The target is a START domain-containing protein of the coenzyme Q-binding protein COQ10 family. Its site consists of a largely hydrophobic helical stretch that ends in basic residues, together with neighbouring loops bearing both aliphatic and charged side chains. All structures and outcomes described here are computed predictions, untested by experiment.

The target sequence is: MGNLGGVASAEVDAPIDVIYALLEDVAIAPEWQSGLLEMTVLKRDAQGRPLRCKTSSDAKVRVISTEVEFSYEPGTAVRWKQVKGDLKSLVGAWELQDLGGGRTKVTYRLNGDPGRVLGMMVRGPVEGRIREKMVDVRPGEVVARLAAG

The starting design, a 63-residue minibinder with three helices, is: DDDDDDDERLMRLIRAIMFIFARDGDGDDVDEFYARVQPFVSPEQRRALREMKEEVDEFRRNQ

Computed backbone of the complex, before any changes:
Amino acid sequence: MGNLGGVASAEVDAPIDVIYALLEDVAIAPEWQSGLLEMTVLKRDAQGRPLRCKTSSDAKVRVISTEVEFSYEPGTAVRWKQVKGDLKSLVGAWELQDLGGGRTKVTYRLNGDPGRVLGMMVRGPVEGRIREKMVDVRPGEVVARLAAG
Amino acid sequence: DDDDDDDERLMRLIRAIMFIFARDGDGDDVDEFYARVQPFVSPEQRRALREMKEEVDEFRRNQ
């Protein structure tokens, strides 16, 4: 079947704990992740971290929305999966690797199943363009957010 | 479960992709995707797609 998404990484001049703290605060993702309009917390876990959220893309006229469930591996990863939405499945993650010396490898991973028909429509060059806009930009946005702050 | 809404779900996803491409001002990506969709849709869906494309083109002009 078709596959929407991909993997992108960058080495960032910031300690892993600083980056993890940014990524764990998923409710503010629309402030710095392009194309993300909304992240509304529906439920929180026992530690007060967002567990279930409603998220929407940036399309002024009509907004496609998804409900996602987050899980957290402190200092290492923030993961999510679609629990309501139009794709057959959607799984994503930020993954962090300490490189030492105050540097971190930041990886963004997204894997969506568009189903058979849409999968055929997006196969090839369109798939790559979607990946560029939804995946490849993400590690650089971490760099940009940290520079602004 | 998802089989019941395949056409409506498909049209919502097509719309979402068109707007993803449109938000960065790249009309070539929108036009390319619009063309790629044509062989997969019914005449009725093509009418809806034309309206959708007009909305997307207006969004591009106004950003």

Each round mutates the incumbent, the best design so far, and is judged against it.

Round 1 makes D26E in the loop after the binder's first helix, where the aspartate forms a salt bridge with target R129. If this mutation were made, predicted binding would probably be little changed. The glutamate pairs with target K133 instead, apparently trading one ion pair for an equivalent one, and the starting design remains the incumbent.

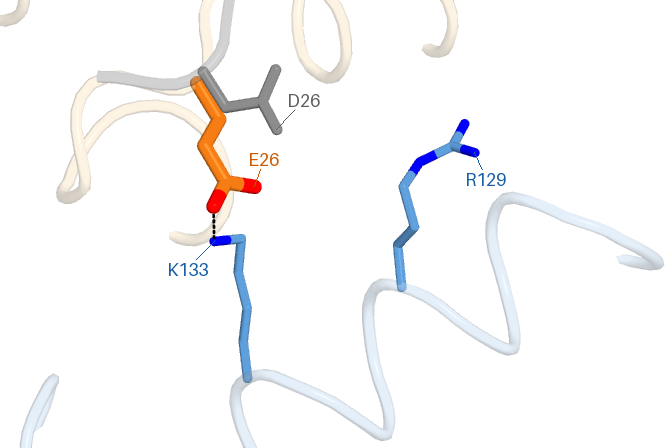
D26E is shown with target R129 and K133, the old side chain in gray, the new in orange and the target's residues in blue. Only one of the repeated predictions is pictured each time, with dashes for its possible hydrogen bonds; a bond that most other predictions lack is treated as absent in the text.

Round 2 introduces V41N at a binder loop position that only grazes target M121. With V41N installed, the design is expected to prove an equivalent binder. The asparagine is just as peripheral, which suggests that polarity matters little here, and the mutation is not kept.

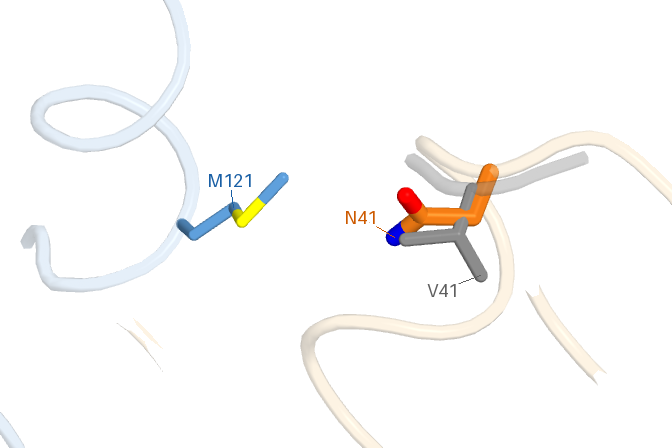
V41N is shown beside target M121.

Round 3 tests E32D in the binder's second helix, where the glutamate brushes target P125 and V126. For E32D, the model expects binding to hold. The shorter aspartate has no lasting contact, and binder R15 parts from target R62. Neither loss seems important, and the incumbent stands.

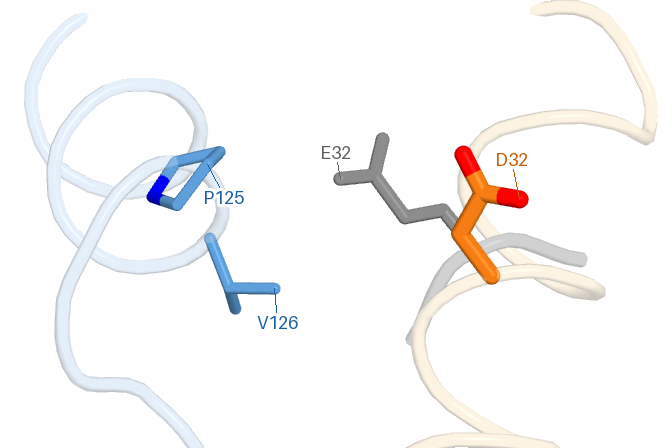
E32D is shown with target P125 and V126.

Round 4 makes R12Y in the binder's first helix, replacing an arginine that lies against target D86 and forms a salt bridge with it. R12Y is likely a setback for predicted binding. The tyrosine still meets D86, and it also touches target I64 and hydrogen-bonds to the backbone of target V63. These additions apparently do not repay the lost charge pairing, so the arginine stays.

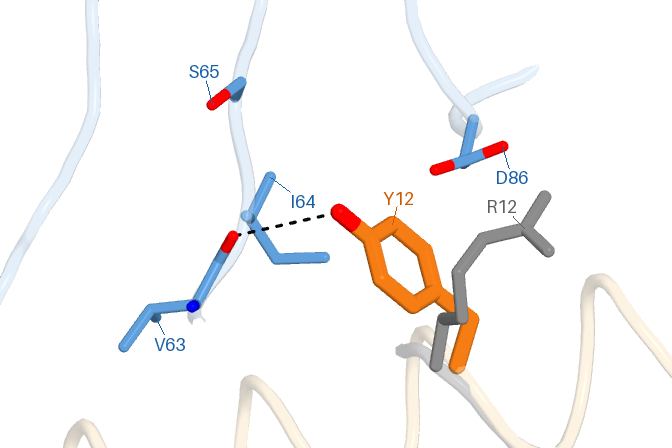
R12Y is shown with target V63, I64, S65 and D86.

Round 5 places I14W in the same helix, where the isoleucine rests against target M121. If this mutation were made, modelled binding would probably be compromised. The variant cannot be placed on the target with confidence, so its contacts offer no explanation. The indole may simply be too bulky, and the isoleucine is retained.

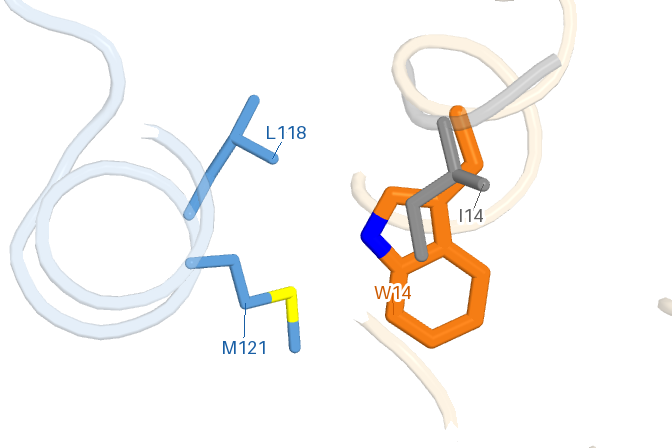
I14W is shown with target L118 and M121.

Round 6 makes D29N in the binder's second helix, where the aspartate lies along target R129 and forms salt bridges with both R129 and K133. With D29N installed, the design is predicted to bind about as well. The asparagine stays against R129 and hydrogen-bonds to it, while binder D26 picks up a salt bridge with target K133. This rearrangement plausibly covers for the missing charge. The incumbent is unchanged.

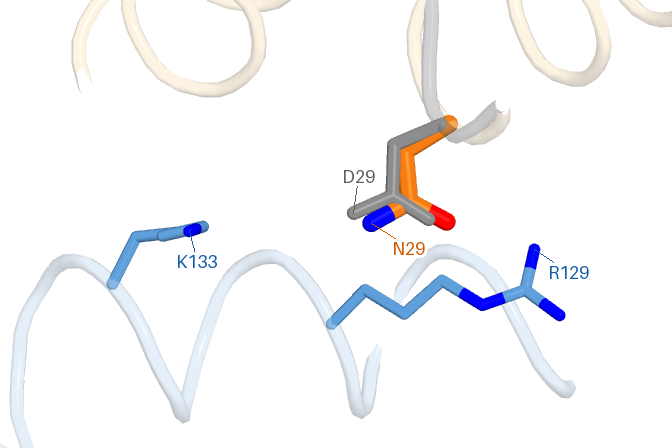
D29N is shown with target R129 and K133.

Round 7 introduces F21S in the binder's first helix, where the ring sits among target V126, R129, I130 and K133. For F21S, the model expects binding to fall. The serine only skims V126 and R129, and binder R23 leaves target G35. Binder F33 and F40 gain contacts with target M121 and V117 respectively, but these seem a poor substitute for a ring that covers both aliphatic residues and the stems of basic ones. The phenylalanine stays.

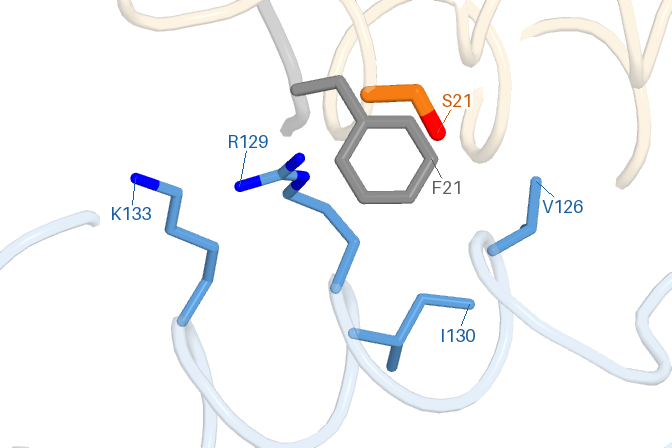
F21S is shown with target V126, R129, I130 and K133.

Round 8 introduces F40N in the binder's second helix, where the ring lies over target M120 and M121. F40N is likely a wash for predicted binding. The asparagine keeps only M121, which binder L10 and I14 no longer reach, and binder R15 loses target R62. Meanwhile binder E32 gains target V126 and binder F33 gains target L118. These shifts may offset one another, and the mutation is not adopted.

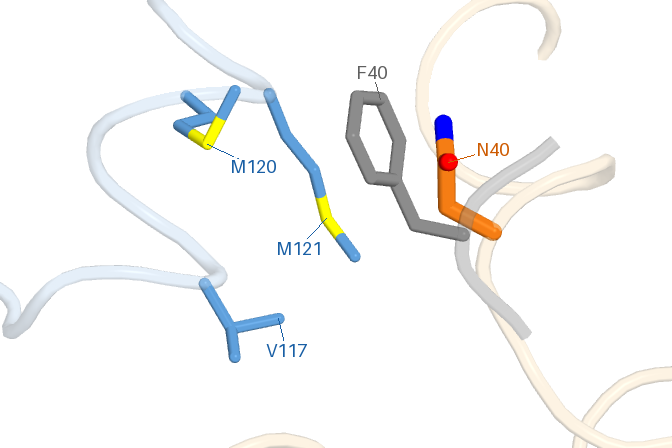
F40N is shown with target V117, M120 and M121.

Round 9 makes L13F in the binder's first helix, where the leucine fits between target D86, L87 and L118. If this mutation were made, computed binding would probably suffer. The ring keeps L118 but exchanges the other two for target L4, M121 and V122. Binder L10 also loses target V117, and binder I17 loses target L118. The larger side chain appears to disturb its neighbours' fit, and it is rejected.

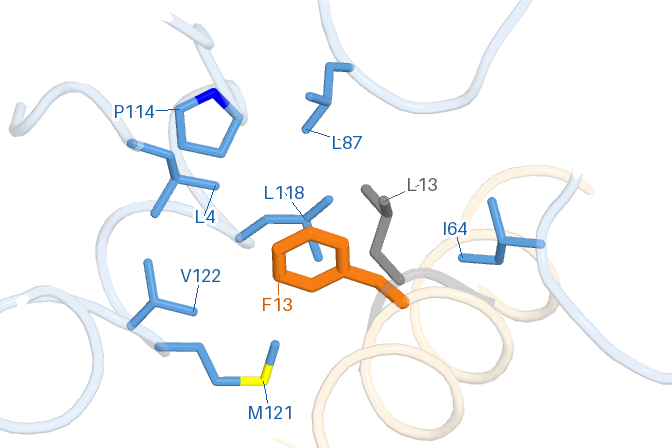
L13F is shown among target L4, I64, L87, P114, L118, M121 and V122.

Round 10 tests D29Y, again replacing the binder aspartate that pairs with target R129 and K133. With D29Y installed, the design is predicted to prove a superior binder. The tyrosine lies against target P125 and R129. Elsewhere, binder D26 gains a salt bridge with target K133, binder F33 reaches target M121, and binder R23 hydrogen-bonds to the backbone of target S57, although binder R36 loses its bond to the M121 backbone. Since asparagine also removes the charge, to no benefit, the gain probably owes more to the ring, whose flat face suits proline and arginine. This variant becomes the incumbent.

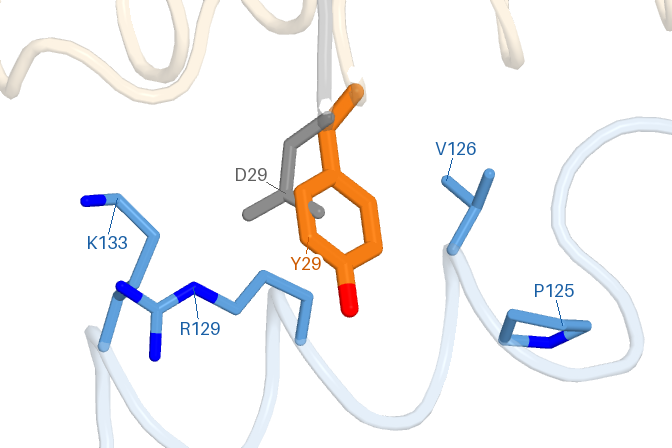
D29Y is shown with target P125, V126, R129 and K133.

Round 11 makes R61A in the binder's third helix, at an arginine with no persistent target contact. For R61A, the model expects binding to hold. The alanine is equally uninvolved, as befits a position away from the interface, and it is not carried forward.

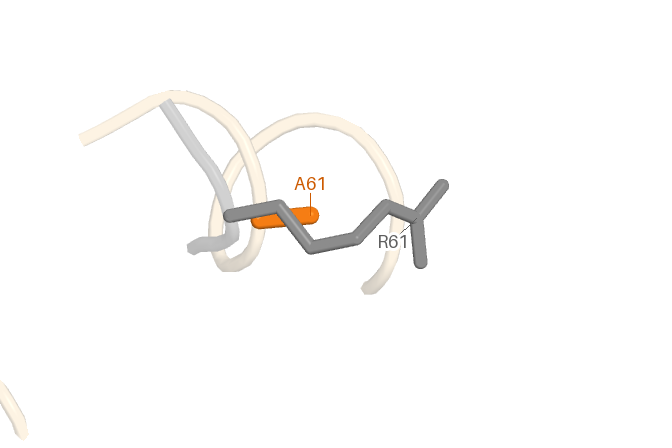
R61A is shown with no target residue near enough to be drawn.

Round 12 introduces L13Q at the binder leucine that now touches target I64, D86, L87 and L118. L13Q is likely a setback for modelled binding. The glutamine keeps D86 and L118 and hydrogen-bonds to the D86 backbone, but gives up I64 and L87. Taken with L13F, this suggests a pocket that selects for both hydrophobicity and shape. The leucine is retained.

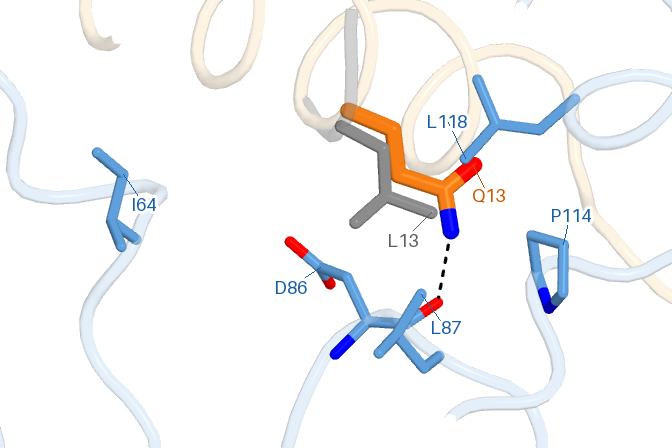
L13Q is shown with target I64, D86, L87, P114 and L118.

Round 13 combines V37I/E55I. The valine, in the binder's second helix, touches target M121, while the glutamate, in its third, makes no stable target contact. If these mutations were made, predicted binding would probably be compromised. Binder I37 still meets M121 and binder I55 remains unengaged, so the contacts do not explain the decline. Neither mutation can be blamed individually, and both are dropped.

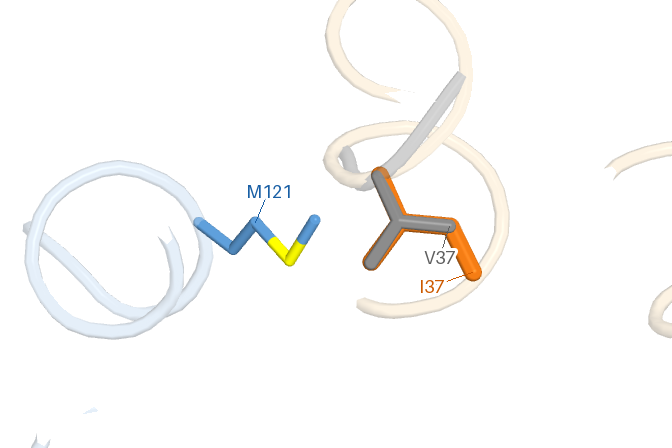
V37I is shown beside target M121.

Round 14 applies D26E to the current incumbent, in which the aspartate forms salt bridges with both target R129 and K133. With D26E installed, the design is expected to prove a superior binder. The glutamate keeps both bridges and also settles against K133. The same mutation is neutral in round 1, so its value appears to depend on binder Y29, perhaps because the longer side chain can serve both basic residues once binder D29 is gone. The new incumbent carries D26E/D29Y.

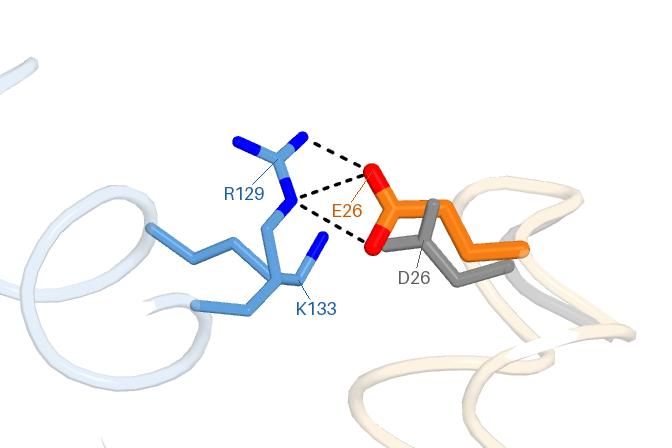
D26E is shown with target R129 and K133.

Round 15 makes I17A in the binder's first helix, where the isoleucine spans target L118 and I130. For I17A, the model expects binding to fall sharply. The alanine holds on to neither, and the only gain is between binder F59 and target V61. Truncation probably leaves a cavity in the middle of the hydrophobic interface, and the isoleucine stays.

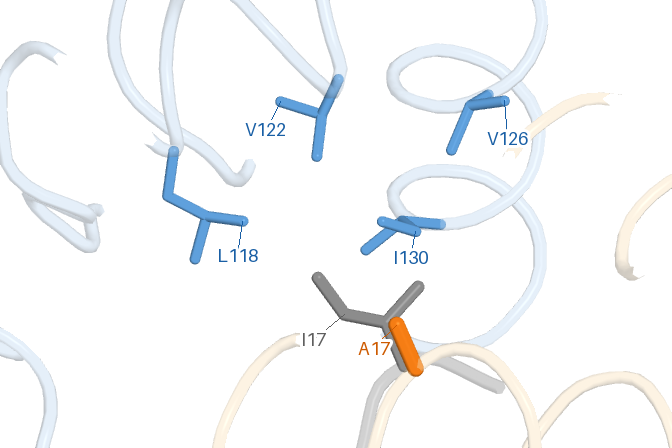
I17A is shown with target L118, V122, V126 and I130.

Round 16 combines I20L/R36N. The isoleucine, in the binder's first helix, touches target K133, and the arginine, in its second, hydrogen-bonds to the backbone of target R123. I20L/R36N is likely an improvement in predicted binding. The leucine reaches target I130 as well as K133, while the asparagine rests against target M121 and hydrogen-bonds to its backbone. Binder E32 gains target V126, and binder F33 loses target V122. Fuller hydrophobic contact, the relocated hydrogen bond or both could be responsible, as neither mutation is tested alone. Both are kept.

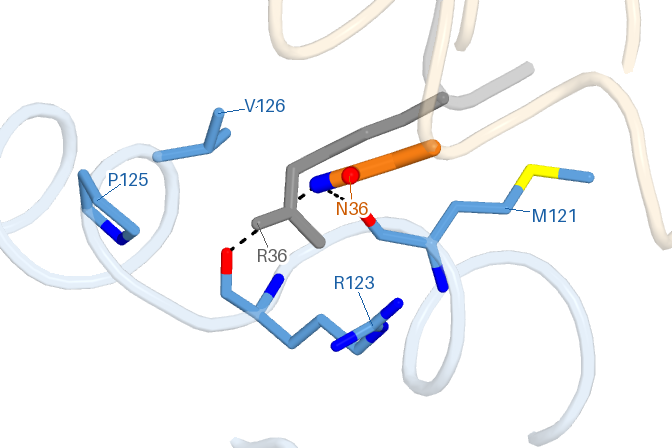
R36N is shown with target M121, R123, P125 and V126.

The best design overall thus carries I20L/D26E/D29Y/R36N. It is predicted to bind far better than the starting design, and its interface is modelled with confidence.

Its sequence is: DDDDDDDERLMRLIRAIMFLFARDGEGDYVDEFYANVQPFVSPEQRRALREMKEEVDEFRRNQ

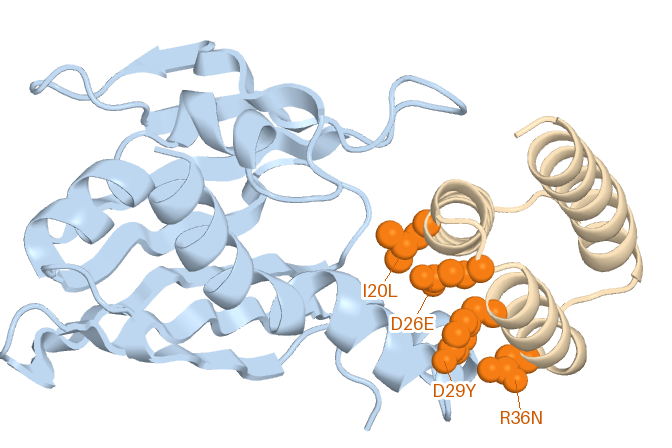
The whole final complex is shown with the target in pale blue, the binder in pale orange and the side chains that differ from the start as orange spheres.

Against this target, the predictions favor a binder whose first helix presents a closely fitted hydrophobic face. Binder I17, across target L118 and I130, appears especially important. It is flanked by a leucine at binder position 13, against target L87 and L118, and a phenylalanine at position 21, against target V126 and I130. Isoleucine is preferred to tryptophan at binder position 14. Around this core, the predictions favor complementary charges, with binder R12 facing target D86 and binder E26 facing target R129 and K133. That glutamate helps when paired with a tyrosine at binder position 29, which covers target P125 and R129. Binder L20 and N36 are supported as a pair.

The changes to avoid are shrinking binder positions 17 or 21, placing bulky rings at 13 or 14, making 13 polar, exchanging the charge at 12 for tyrosine, and combining V37I/E55I. Binder positions 32, 40, 41 and 61 tolerate the substitutions tried. In these predictions, a new hydrogen bond does not make up for lost hydrophobic fit in the core.